Q: What surface of the target does the binder cover?

A: It covers strands and loops of a bacterial YdhG-like domain-containing protein, plus the edge of a helix, a hydrophobic patch bordered by arginines. Every structure and outcome here is computed rather than measured.

Q: The target's sequence is MPTRQATKRLVKKTGPTRRAGAARPARPESIDEYLAAVPVDKRRALAKLRTQIRAAAPEATEGISYGVPTFKLEGRLLVSFGAAVAHCSLYGVNGTDATGAQLTELESYDTSGKGTVRFAADKPLPQALVTKLVKARIARLKKASGTTSRVNDVAAPRWRR

The starting minibinder is DKEEKIKKALEAFEKALEKYEDSEEIKDFKEFFEAFLRDKLKYGDDDEEFDEILEDFLRELLKEVRKLQ

The predicted pose of the binder on its target:
């Protein structure tokens, strides 16, 4: 009588316990906390992406916004990333380099063309590509900031909040 | 259901943006969130998480608008 299979299932059968039989937990408060709840293949891929973004934008700060890992530069949304069921996503990137030229390296990845790059956990984005995407994003933010910086130059907030 | 929620969130964004349509900061924020929401619509697997993301979006929109005052 194979009773072990029955006991093996009791953990998974309590309805919405896919989110772990706990009440929906408070949102993660750090990227480390987010990654700990992600399956290991995506955790490794996203930890690599986190390091790649740090290298491309060493002045950016990191945290959680909107339930996902987010980098900010001078208080503005730089990029976010996260895990979906079948892939990982990088948000805030539009597929062009800092000059506006299309990045042909993205042809082997699923893209929205409107600010999202999707990749499988076993096909991480190369560092050079992440750097191009992040630097293009920084250039767009500086262009937008230049319009508003005239309004409050004096206290140009380095800081972060 | 999710599509209708996105439409309402984008309509709220357009209404808020109407007053601040010259702000490149607000335009950038909208573009970022539109891409994020559309990815969650297409590949999201949790309706409760989606609702929480929409609430965060609207709350953060309000904060960004207040920075312009």

How do they meet?

A: The binder's second helix lies along target Leu77, Val79 and Tyr91, while its third faces target Tyr66 and Arg27. Each trial mutates the template, the best binder so far.

Q: Would Glu31→Asn + Phe32→Ala change how it binds?

A: Yes, predicted binding is far weaker, with no reliable pose. Binder Glu31 has no steady contact, but Phe32 covers target Leu77, Val79, Ser80, Tyr91 and Gly92. Losing that ring is the likelier cause.

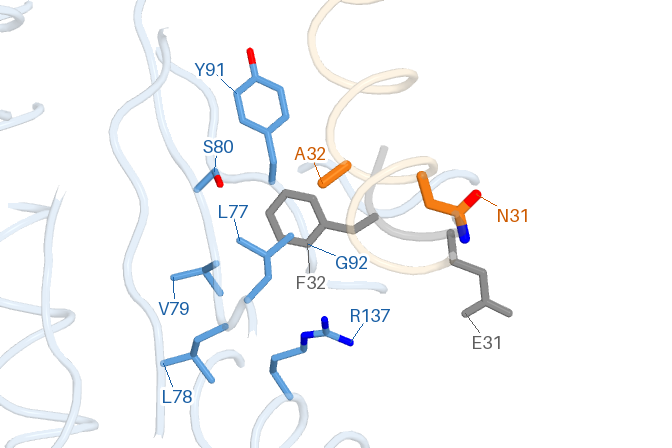
Phe32→Ala and Glu31→Asn near target Leu77, Val79 and Tyr91, with old side chains gray, new ones orange and target residues blue. The close-ups each come from a single predicted structure, whose polar contacts are dashed; only those that persist from model to model count as bonds in the text.

Q: Might Phe36→Ile + Ile53→Ser + Phe57→Met bind more poorly?

A: No, predicted binding is similar, and the template stays. Binder Ile36 keeps target Tyr91 but loses Tyr66 and Val68. Binder Met57 picks up Tyr66, perhaps compensating, while Ser53 finds no steady partner.

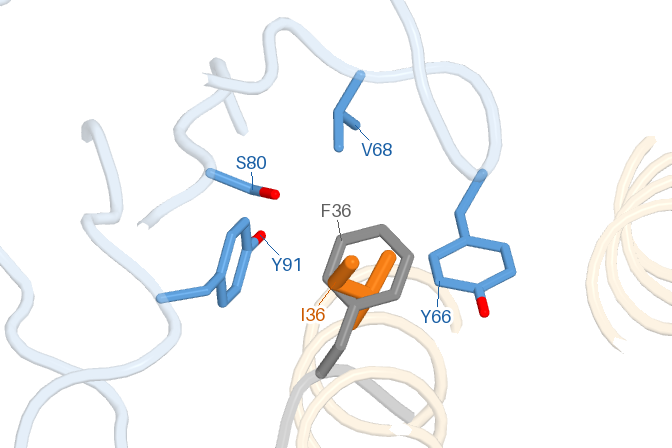
Phe36→Ile near target Tyr66, Val68 and Tyr91.

Q: Is Glu24→Tyr + Glu52→Arg expected to enhance or reduce affinity?

A: To reduce it. Either residue at binder position 24 rests on target Ala144. At 52, a salt bridge to target Arg27 becomes a meeting of positive charges, which may explain the shifted pose.

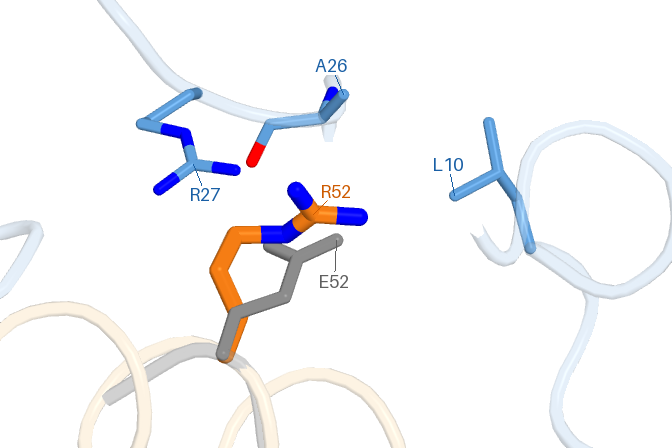
Glu52→Arg near target Ala26 and Arg27, with the old binder laid onto the new pose.

Q: Suppose I order Asp45→Glu + Asp46→Leu + Glu49→Leu. Better or worse?

A: Worse, by prediction. Binder Glu45 reaches target Val85, Leu49 meets target Arg24, Leu46 has no steady partner, and the pose shifts. These added contacts don't explain the drop.

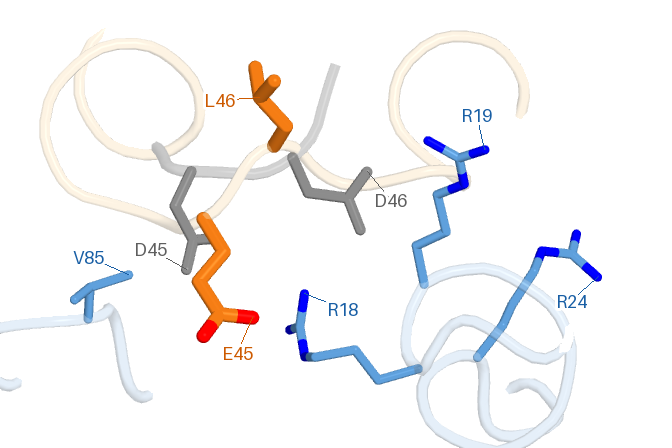
Asp45→Glu and Asp46→Leu near target Arg24 and Val85.

Q: Does Glu25→Asn + Phe29→Met + Glu52→Gln leave binding unchanged?

A: Essentially yes, as modelled, so the template stays. In a shifted pose, binder Asn25 hydrogen-bonds to target Arg76 in place of a salt bridge, and Met29 keeps target Leu77 and adds Tyr66. Binder Gln52 gives up target Arg27 for Arg24. Gains may offset losses.

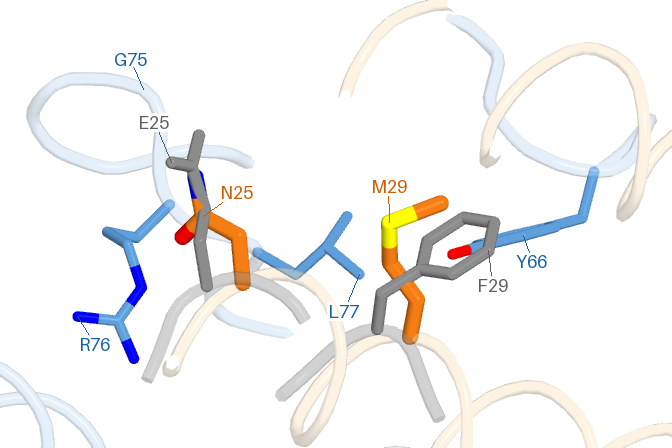
Glu25→Asn and Phe29→Met near target Tyr66, Arg76 and Leu77, with the old binder laid onto the new pose.

Q: Would Glu31→Asn + Phe36→Ile + Asp56→Glu bind any differently?

A: Yes, more strongly in the prediction, and it becomes the template. The longer binder Glu56 hydrogen-bonds to target Tyr66's backbone, though the Arg27 salt bridge lapses. Binder Ile36 keeps target Tyr66 and Tyr91 but loses Val68, and Asn31 has no steady contact. The hydrogen bond may help, but no mutation is isolated.

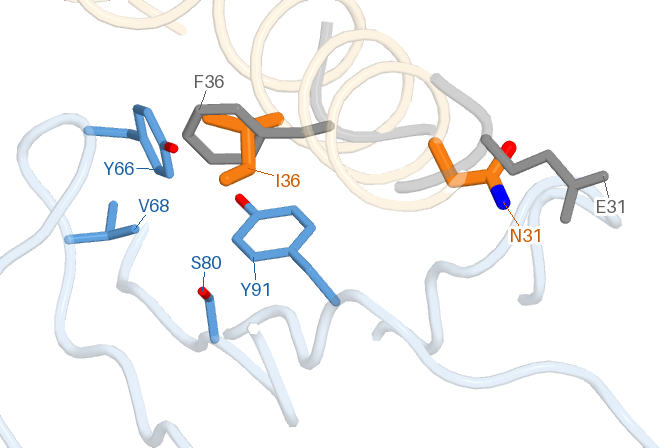
Phe36→Ile and Glu31→Asn, shown with target Tyr66, Val68 and Tyr91.

Q: Might Ala35→Gly + Lys40→Met bind more poorly?

A: Yes, far poorer binding is expected. Binder Ala35 rests on target Tyr91, which glycine only grazes, and Met40 loses lysine's faint touch on target Val68. The pose shifts, perhaps because glycine also destabilizes helices.

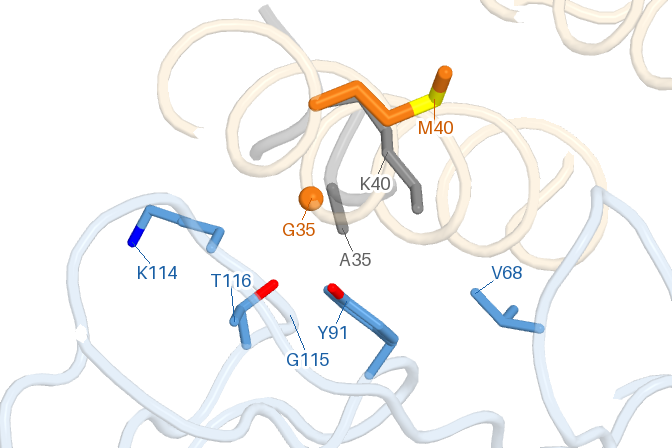
Ala35→Gly and Lys40→Met near target Val68 and Tyr91.

Q: Is Ile53→Ser + Glu64→Arg expected to enhance or reduce affinity?

A: To enhance it, and both mutations join the template. Binder Ile53 lies against target Tyr66 and Gly67, whereas serine's hydroxyl can hydrogen-bond to Tyr66's backbone, as it does here. Binder Tyr43 also gains a backbone bond to target Val85, while position 64 has no steady contact. Ser53 found no partner earlier, so any benefit probably depends on its surroundings.

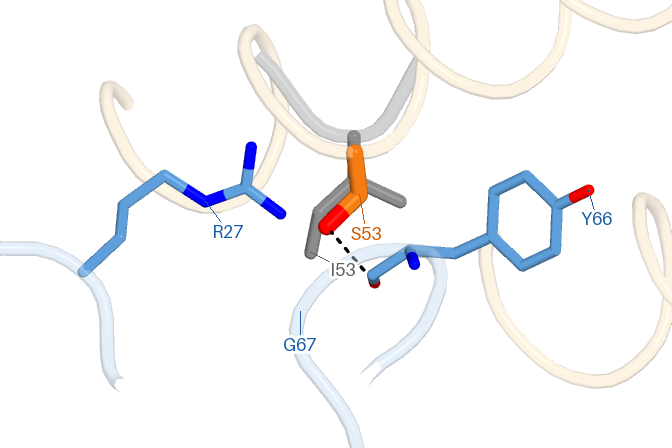
Ile53→Ser near target Arg27, Tyr66 and Gly67.

Q: If I order Ala35→Gly + Glu49→Phe, do I get better or worse binding?

A: Far worse, the prediction says. Binder Phe49 settles on target Arg27 and Pro28, where glutamate only brushed Gly67, and the pose shifts. Binder position 35 makes just faint contacts either way, so helix destabilization could matter.

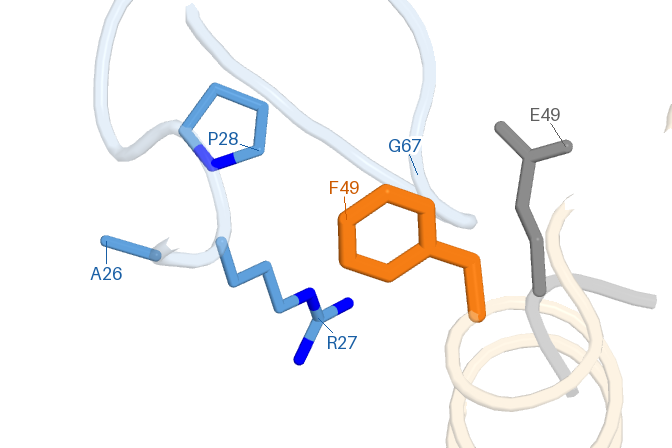
Glu49→Phe near target Arg27, Pro28 and Gly67.

Q: Does Phe32→Ala + Lys42→Glu + Glu49→Phe leave binding unchanged?

A: No, predicted binding falls steeply. Binder Ala32 only skims the patch phenylalanine covered, and Glu42 grazes target Val85. Binder Phe49 gains the target's Arg27 loop, but the pose shifts and Tyr43 loses its contacts. The uncovered patch is a plausible cause.

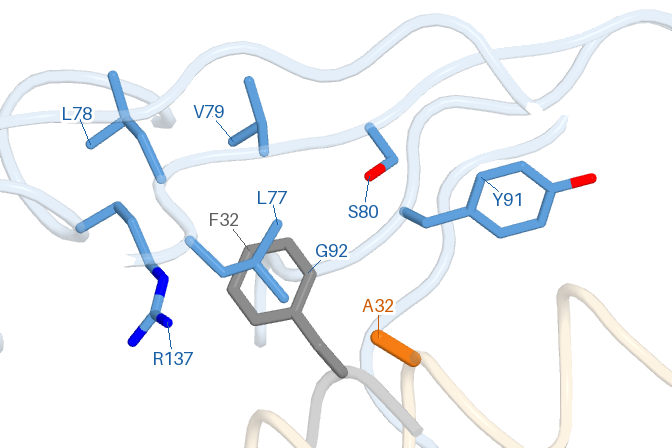
Phe32→Ala near target Leu77, Val79 and Gly92.

Q: Would Asp39→Thr + Asp45→Gly + Glu48→Ala bind any differently?

A: Yes, much more weakly, as computed. Binder Asp39 hydrogen-bonds to target Ser89 and Tyr91 and pairs with Arg118, while uncharged threonine merely rests on Tyr91. Binder Gly45 loses target Val85, and position 48 has no steady contact. The broken polar network seems the main cost.

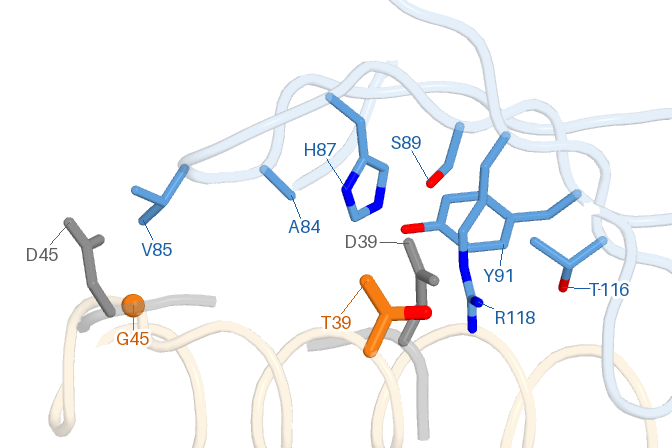
Asp39→Thr and Asp45→Gly near target Val85, Ser89, Tyr91 and Arg118.

Q: Might Phe32→Ala + Phe57→Met bind more poorly?

A: Yes, much poorer binding is expected. The binder adopts a different pose, with Ala32 making no steady contact, although Met57 keeps target Tyr66 and adds Tyr91. Every Ala32 variant so far fares badly, suggesting that the ring anchors the helix.

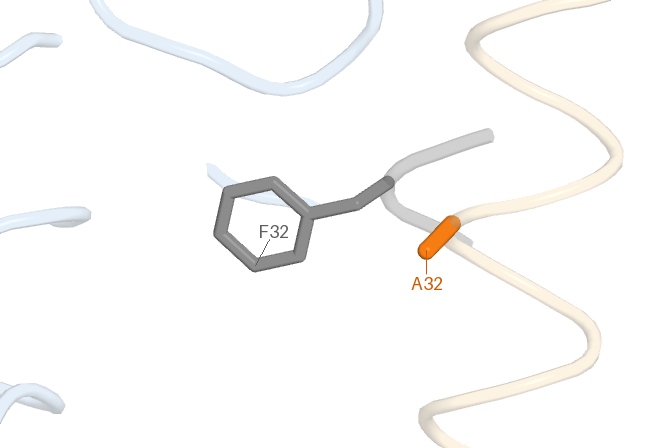
Phe32→Ala, with the old binder laid onto the new pose and no target residue close enough to draw.

Q: Is Ala35→Gly + Phe57→Met expected to enhance or reduce affinity?

A: To reduce it greatly. Binder Met57 touches target Tyr66 as phenylalanine did, and Gly35 still grazes Tyr91, yet binder Tyr43 loses target Val85 and Arg118. Glycine recurs in large drops, which fits a loosened helix, though it never appears alone.

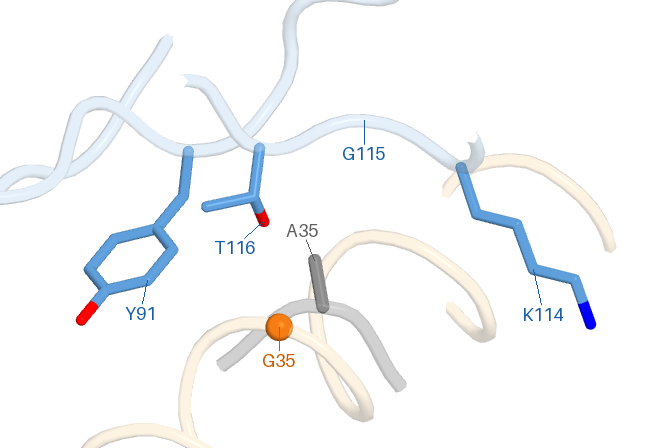
Ala35→Gly near target Tyr91, Lys114, Gly115 and Thr116.

Q: Would ordering Glu48→Asp + Glu56→Leu + Glu60→Gln get me better or worse binding?

A: Predicted binding is far worse. In this template, binder Glu56 both pairs with target Arg27 and hydrogen-bonds to Tyr66's backbone, and leucine's side chain can do neither. In the shifted pose, binder Gln60 against target Tyr66 and Asp48 brushing Arg24 apparently cannot compensate.

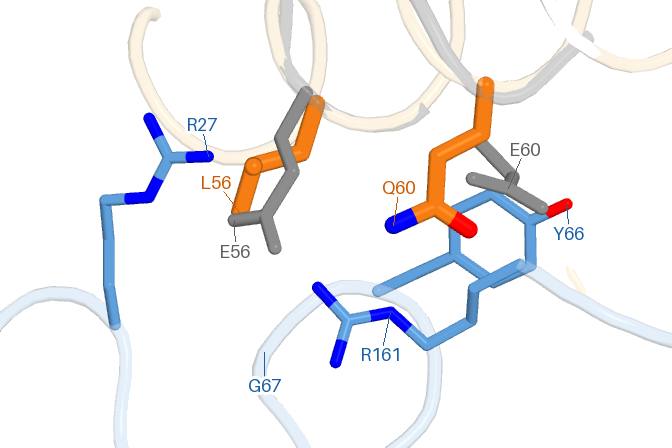
Glu56→Leu and Glu60→Gln near target Arg27 and Tyr66, with the old binder laid onto the new pose.

Q: Does Gly44→Val + Glu56→Leu leave binding unchanged?

A: No, modelled binding drops sharply. Binder Leu56 has no steady contact, again pointing to the lost carboxylate. Binder Val44 brushes target Val85 as glycine did, but may strain the loop, since neighbouring Tyr43 and Asp45 both lose Val85 as the pose shifts.

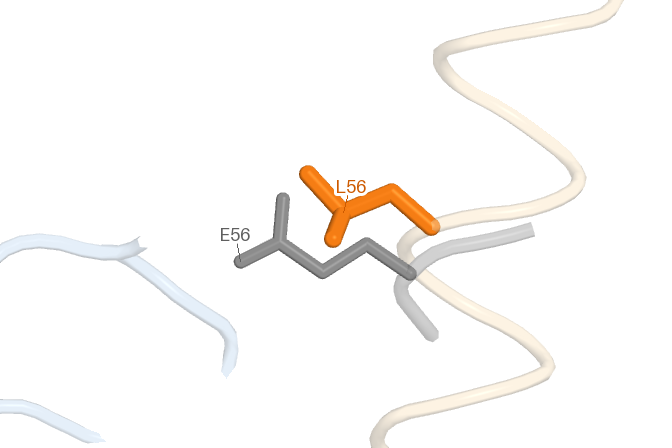
Glu56→Leu, with the old binder laid onto the new pose and no target residue close enough to draw.

Q: Would Phe32→Trp + Ser53→Tyr bind any differently?

A: Yes, far more weakly by prediction. Binder Trp32 covers the hydrophobic patch and hydrogen-bonds to target Ser80, but Tyr53 loses serine's bond to target Tyr66. The pose shifts and binder Tyr43 loses its contacts. Either larger ring could be responsible.

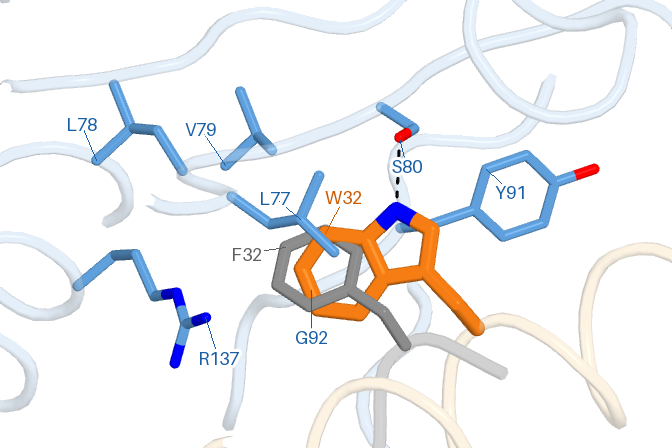
Phe32→Trp near target Leu77, Val79 and Ser80.

Q: Might Glu24→Ala + Asp28→Glu + Asp39→Phe bind more poorly?

A: Yes, far poorer binding is expected, and no dependable pose emerges. In the template, binder Glu24 touches target Ala144 and Asp28 pairs with target Arg137. Glu28 retains that charge, whereas Phe39 brings a bulky nonpolar ring to a polar site, making it the likeliest cause.

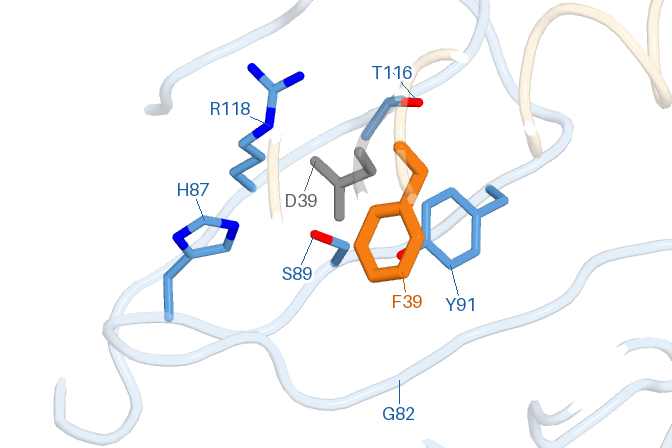
Asp39→Phe near target Ser89, Tyr91 and Arg118, with the variant laid onto the earlier design's pose.

Q: Is Phe29→Leu + Phe57→Ile + Lys67→Glu expected to enhance or reduce affinity?

A: To reduce it greatly. Binder Leu29 keeps target Leu77 but loses Tyr66, Ile57 stays on Tyr66, and Glu67 grazes the target's tail. The pose shifts. Smaller side chains may enclose Tyr66 less well, but the contacts don't fully explain so large a drop.

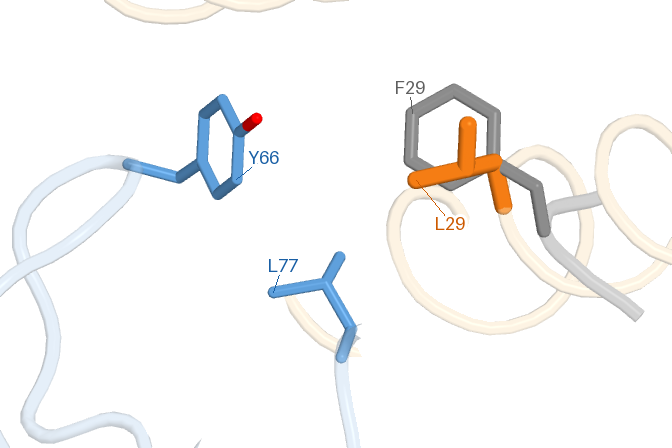
Phe29→Leu near target Tyr66 and Leu77.

Q: Which design is best overall?

A: The one carrying Glu31→Asn + Phe36→Ile + Ile53→Ser + Asp56→Glu + Glu64→Arg. It is predicted to bind far better than the start, with a confidently modelled interface.

Its sequence is DKEEKIKKALEAFEKALEKYEDSEEIKDFKNFFEAILRDKLKYGDDDEEFDESLEEFLRELLKRVRKLQ

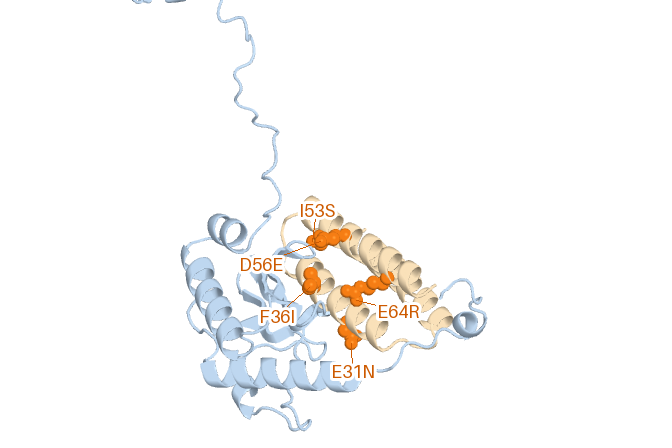
The final complex, with the target pale blue, the binder pale orange and side chains that differ from the start as orange spheres.

Q: What does this target want from a binder?

A: The predictions favor phenylalanine at binder position 32, over target Leu77 and Val79, and aspartate at 39, facing target Ser89, Tyr91 and Arg118. They favor serine at 53 and glutamate at 56, both bonding to target Tyr66's backbone, with Glu56 also reaching Arg27. Hydrophobic side chains at binder positions 29, 36 and 57 pack around the target's tyrosines, while binder Asp28 pairs with target Arg137 and Tyr43 holds the target's Val85 loop.

They disfavor alanine at binder position 32, glycine at 35, loss of the carboxylate at 39 or 56, and arginine at 52 beside target Arg27. Each preference is inferred from mutations made in combination.